# A nanobody meets an anti-sigma factor, substitution by substitution

We start with a 122-residue nanobody resting against a largely helical surface of its target, an anti-sigma regulatory factor (Ser/Thr protein kinase) from an unclassified Fibrobacter.

The target: MASEKKTFPVQKESLSDVQEFVSLWAKNNDIGMKISTKLSICADEVVSNVVFYSGATELEITCSKENGMVTMSLRDNGKAFNPLTEVKEPDTTASAEEREIGGLGIFMVKKMMNSVSYERVQESNVLTMTIAI

The starting nanobody: QVQLQESGGGLVQAGGSLRLSCAVSGSVFYPKSMDWYRQAPGKQRELVASLIIFVDTNYADSVKGRFTITRDNAKNTVYLQMNSLKPEDTAVYYCHAYIRIPGSGRPPEDYWGQGTQVTVSS

Every structure and binding outcome here is computed, not measured. Numbering is sequential along each chain, and residues are the nanobody's unless marked as the target's.

In CDR1, Y30 lies against target I41, K32 pairs with target E45, and S33 and D35 engage target R99. CDR2 sets I52, F54 and V55 against a hydrophobic stretch that includes target L104, F107, M108 and M112. In CDR3, Y98 touches target I101 and L104, and R100 forms a salt bridge with target D44. Each candidate is built on the best design so far, our baseline.

## Y98->F

When it comes to Y98->F, predicted binding gets worse. The tyrosine rests on target I101 and L104. Only its hydroxyl goes, yet the candidate cannot be placed reliably, so contacts offer no explanation.

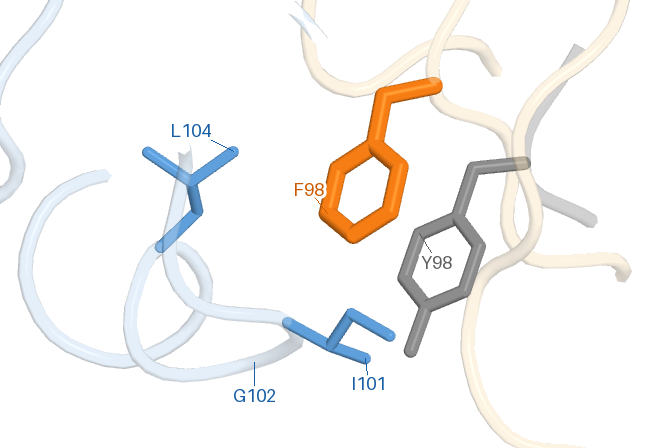
Y98->F near target I101 and L104, with the old side chain gray, the new one orange and target residues blue. Throughout, dashed lines are the polar contacts of just the one model drawn; the description keeps to bonds found in a majority of the models.

## S33->D/I52->Y/N58->L

The S33->D/I52->Y/N58->L variant shows poorer predicted binding. In the baseline, S33 hydrogen-bonds to target R99, I52 meets target T92 and L104, and N58 meets target T93. No dependable pose emerges, and we cannot separate added charge from added bulk.

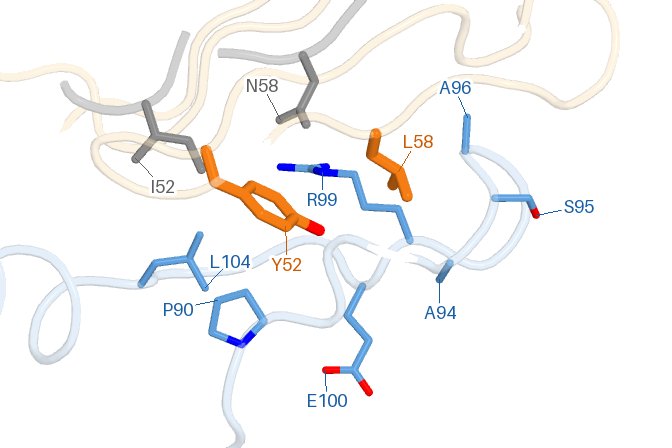
I52->Y/N58->L near target A96, R99 and L104.

## Y30->P/R100->I

Y30->P/R100->I appears detrimental to modelled binding. It removes the ring against target I41 and the charge paired with target D44. Either loss could matter, and the new placement is uncertain.

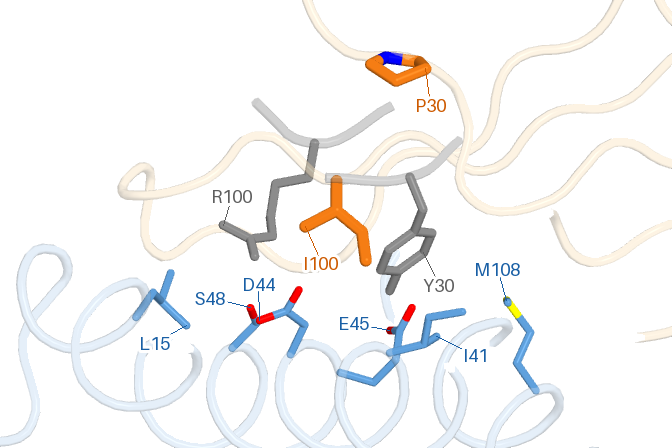
Y30->P/R100->I beside target I41, D44 and E45.

## Y30->F/N58->D/G105->D

Now, with Y30->F/N58->D/G105->D, predicted binding weakens. Y30, by target I41, loses its hydroxyl, while acids replace N58, by target T93, and G105, which grazes target K12 and F52. With no trustworthy pose, the cause stays open.

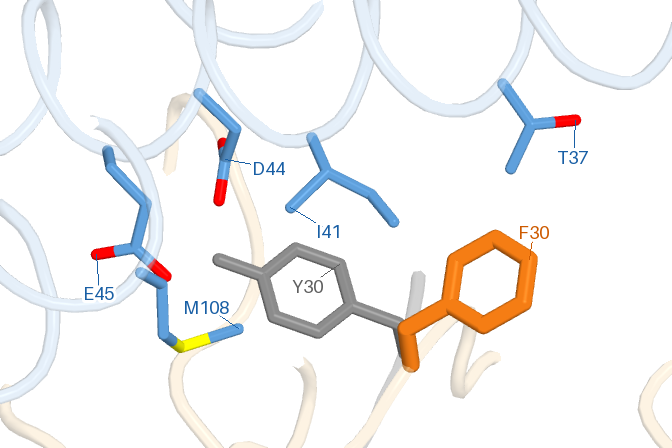
Y30->F overlaid on the earlier pose, near target I41, D44 and E45.

## R100->Q/G105->W

The R100->Q/G105->W candidate is expected to bind less well, and its position is unresolved. Glutamine cannot keep the salt bridge to target D44, and tryptophan may crowd target K12 and F52.

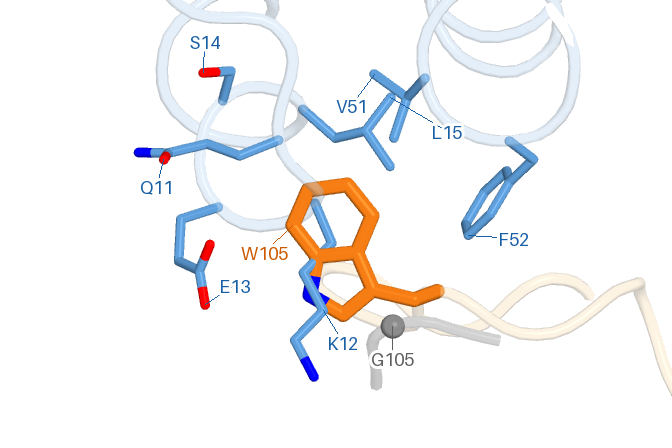
G105->W overlaid on the earlier pose, near target K12 and F52.

## R100->K

R100->K appears highly beneficial to predicted binding. Arginine pairs with target D44, whereas lysine reaches both target D44 and E45, perhaps because its compact charged tip fits between them. The pose shifts, and Y30 gains a hydrogen bond to target D44, though CDR2 gives up some packing. This becomes the baseline.

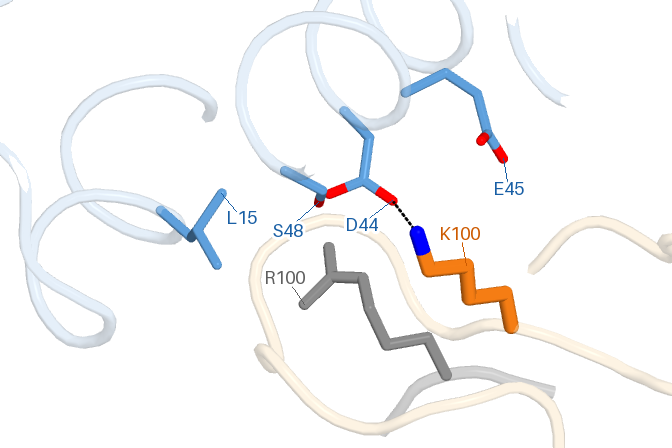
R100->K beside target D44, E45 and S48.

## F29->L/I101->V/D110->N

When it comes to F29->L/I101->V/D110->N, computed binding gets worse. Previously unengaged, positions 29 and 110 now touch target T37 and hydrogen-bond to target E97, respectively. Position 101 still grazes target D44. But the nanobody shifts, and Y30 loses its hydrogen bonds to target D44 and E45, which may outweigh the gains.

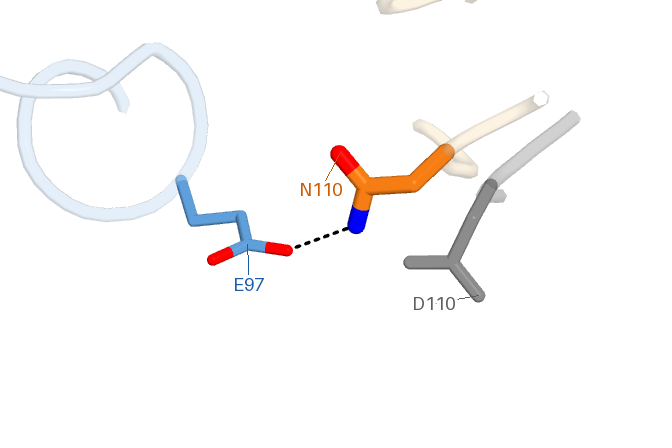
D110->N beside target E97.

## F29->L

The F29->L variant shows far poorer predicted binding. Phenylalanine has no lasting target contact, and leucine only brushes target T37 and I41. Y30 again loses its hold on target D44 and E45, suggesting an indirect effect on CDR1 in this baseline.

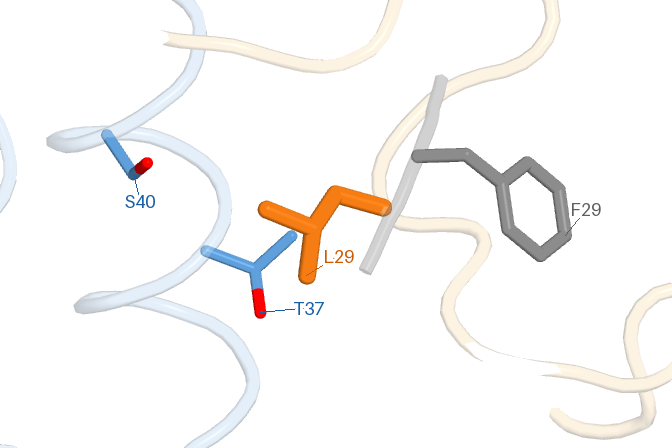
F29->L near target T37 and S40.

## F29->L/R106->N

F29->L/R106->N appears strongly detrimental to modelled binding. Neither original residue holds the target steadily, and the candidate has no reliable placement from which to read a cause.

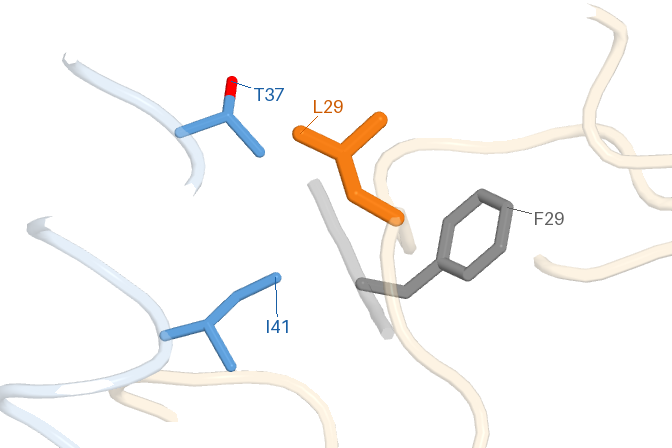
F29->L overlaid on the earlier pose, near target T37 and I41.

## G103->L

Now, with G103->L, predicted binding gets much worse. This CDR3 glycine hydrogen-bonds through its backbone to target S16 and D44. Leucine yields no convincing pose, plausibly because so close an approach leaves little room for a side chain.

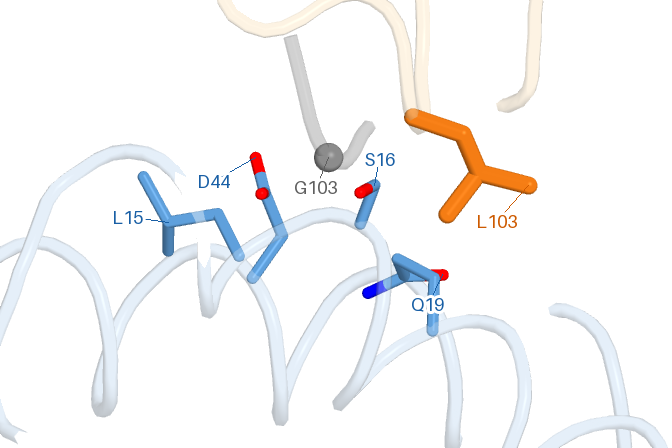
G103->L overlaid on the earlier pose, near target S16, Q19 and D44.

## P102->A/G105->A

The P102->A/G105->A variant shows poorer computed binding. A102 loosens the proline's packing against target Q19 and D44, while A105 settles against target K12. K100 also loses its salt bridge to target E45, a possible cost despite gains elsewhere.

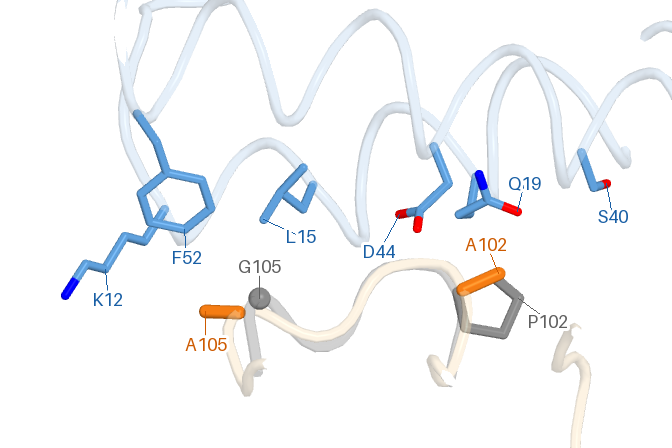
P102->A/G105->A near target K12, Q19 and D44.

## Y98->F/D110->N

Y98->F/D110->N appears beneficial to predicted binding. The ring at 98 moves from target I101 to target A96 and E97. N110 hydrogen-bonds to that glutamate, which aspartate would tend to repel, and K32 gains a salt bridge to target E100. Neither substitution is isolated on this baseline, and we carry both forward.

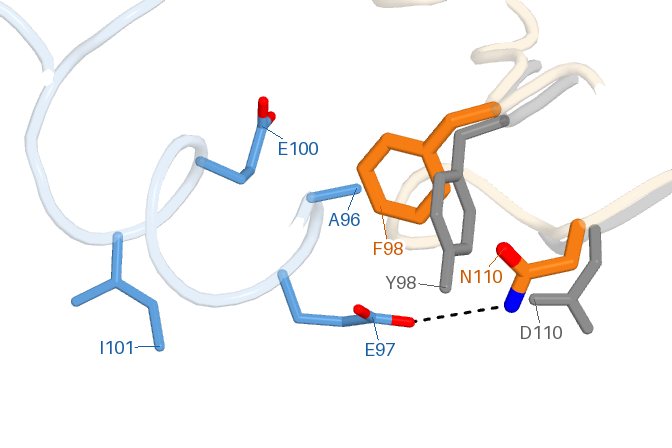
Y98->F/D110->N near target A96, E97 and E100.

## D56->N/S104->Y

As for D56->N/S104->Y, modelled binding gets worse. Position 56 lets go of target T92, and position 104 trades a glancing touch on target K12 for packing against target S16. The pose shifts and K32's bridge to target E100 breaks, perhaps the price of accommodating the larger ring.

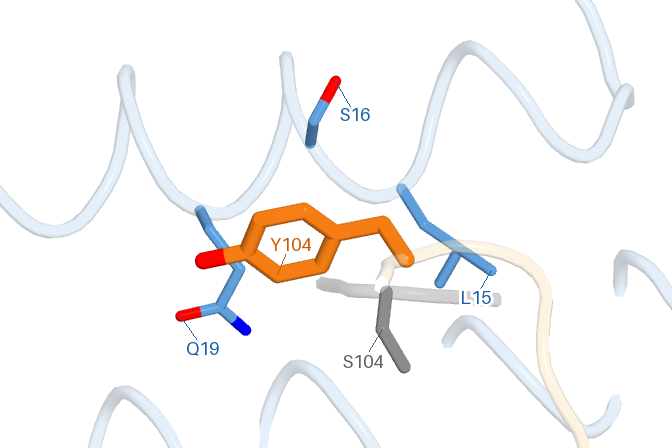
S104->Y near target L15, S16 and Q19.

## I52->M/F98->W/G103->L

The I52->M/F98->W/G103->L variant shows far poorer predicted binding and no settled pose. It alters the packing of I52 against target T92, R99 and L104, and of F98 against target A96 and E97. G103->L, already damaging alone, is a reasonable suspect.

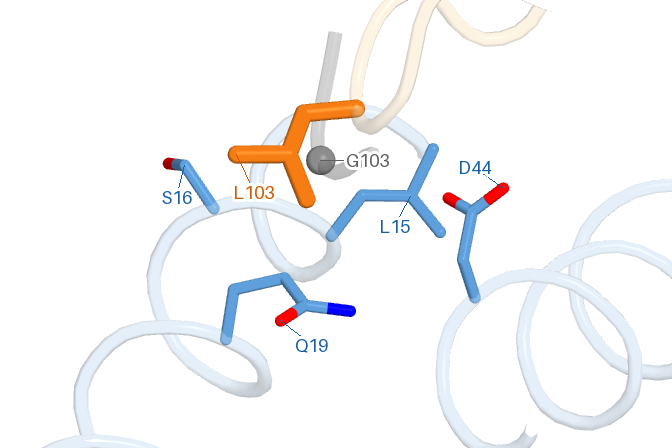
G103->L near target S16, Q19 and D44.

## F29->L/R106->N

On the present baseline, F29->L/R106->N appears very harmful to computed binding. Neither position engages the target steadily, before or after. Y30 leaves target M108 and D35 pairs with target R99, which hardly explains so large a drop.

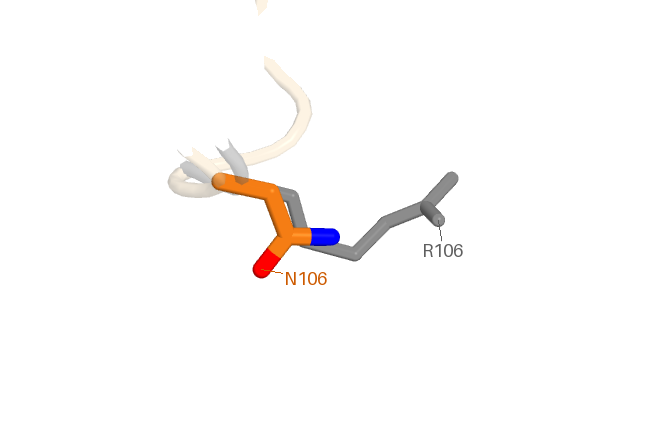
R106->N, with no target residue close enough to draw.

## F29->L/I53->P/P102->S

Now, when it comes to F29->L/I53->P/P102->S, predicted binding gets better. L29 gains packing against target D44, while P53 eases off target M108 and S102 releases target Q19 and D44. Elsewhere, F54 gains target K38 and I41, and S50 hydrogen-bonds to target R99, although G103 loses its bond to target S16. Exchanging prolines may reshape the loops, but the credit belongs to the whole set, which joins the baseline.

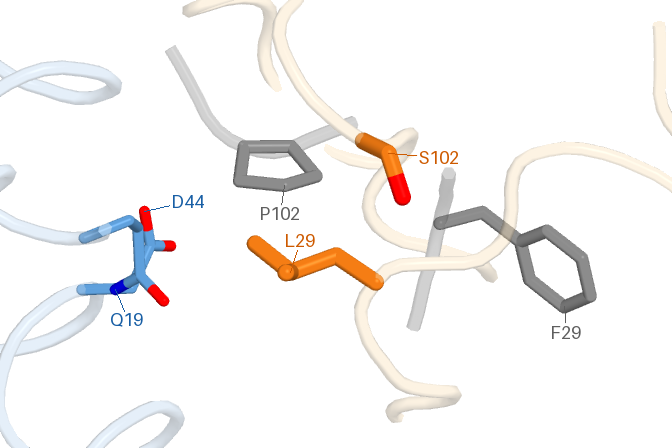
F29->L/P102->S near target Q19 and D44, with the old binder overlaid on the new pose.

## D56->G/I101->V/R106->N

The D56->G/I101->V/R106->N variant shows better predicted binding. G56 gives up a hydrogen bond and packing with target T92, and position 101 remains unengaged. Unlike the arginine, N106 hydrogen-bonds to target K12, and neighbouring P107 meets target F52. A neutral amide may approach lysine more easily, though earlier candidates with N106 show no such bond. We keep all three substitutions.

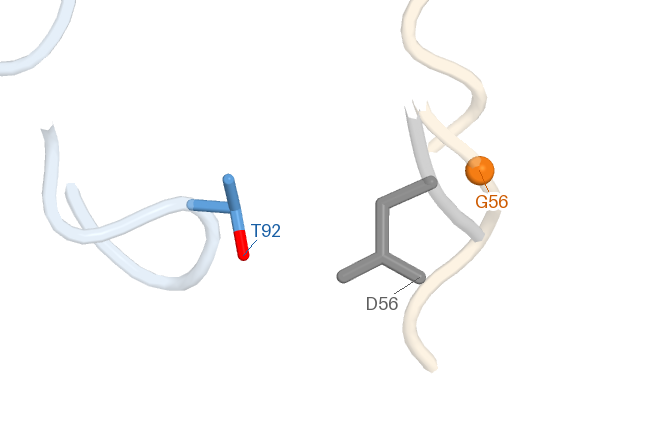
D56->G beside target T92.

## What this target wants

That last candidate is the overall best, predicted to bind far better than the start, with a confidently modelled interface. It carries F29->L/I53->P/D56->G/Y98->F/R100->K/I101->V/P102->S/R106->N/D110->N.

Its sequence: QVQLQESGGGLVQAGGSLRLSCAVSGSVLYPKSMDWYRQAPGKQRELVASLIPFVGTNYADSVKGRFTITRDNAKNTVYLQMNSLKPEDTAVYYCHAFIKVSGSGNPPENYWGQGTQVTVSS

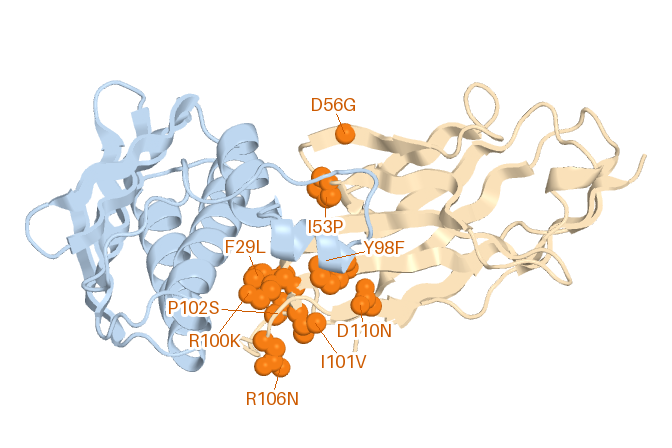
The whole complex, with the target pale blue, the nanobody pale orange and substituted side chains as orange spheres.

The predictions favor positive charges and hydrogen-bond donors facing target D44, E45 and E100. Lysine at 100 is the clearest single gain, working alongside K32 and the hydroxyl-bearing Y30. They also favor hydrophobic side chains at 52, 54 and 55 against target I41, L104, F107 and M112, with a phenyl ring at 98 by target A96. Small neutral polar groups complete the interface: S33 and S50 for target R99, N58 for target T92, N106 for target K12, and N110 for target E97.

The predictions disfavor leucine in place of glycine at 103, and combinations that remove the charge at 100 or put large rings at 104 or 105. Context matters too: F29->L and Y98->F each lower predicted binding alone, yet both belong to the best design, so judge a substitution together with its companions and its baseline.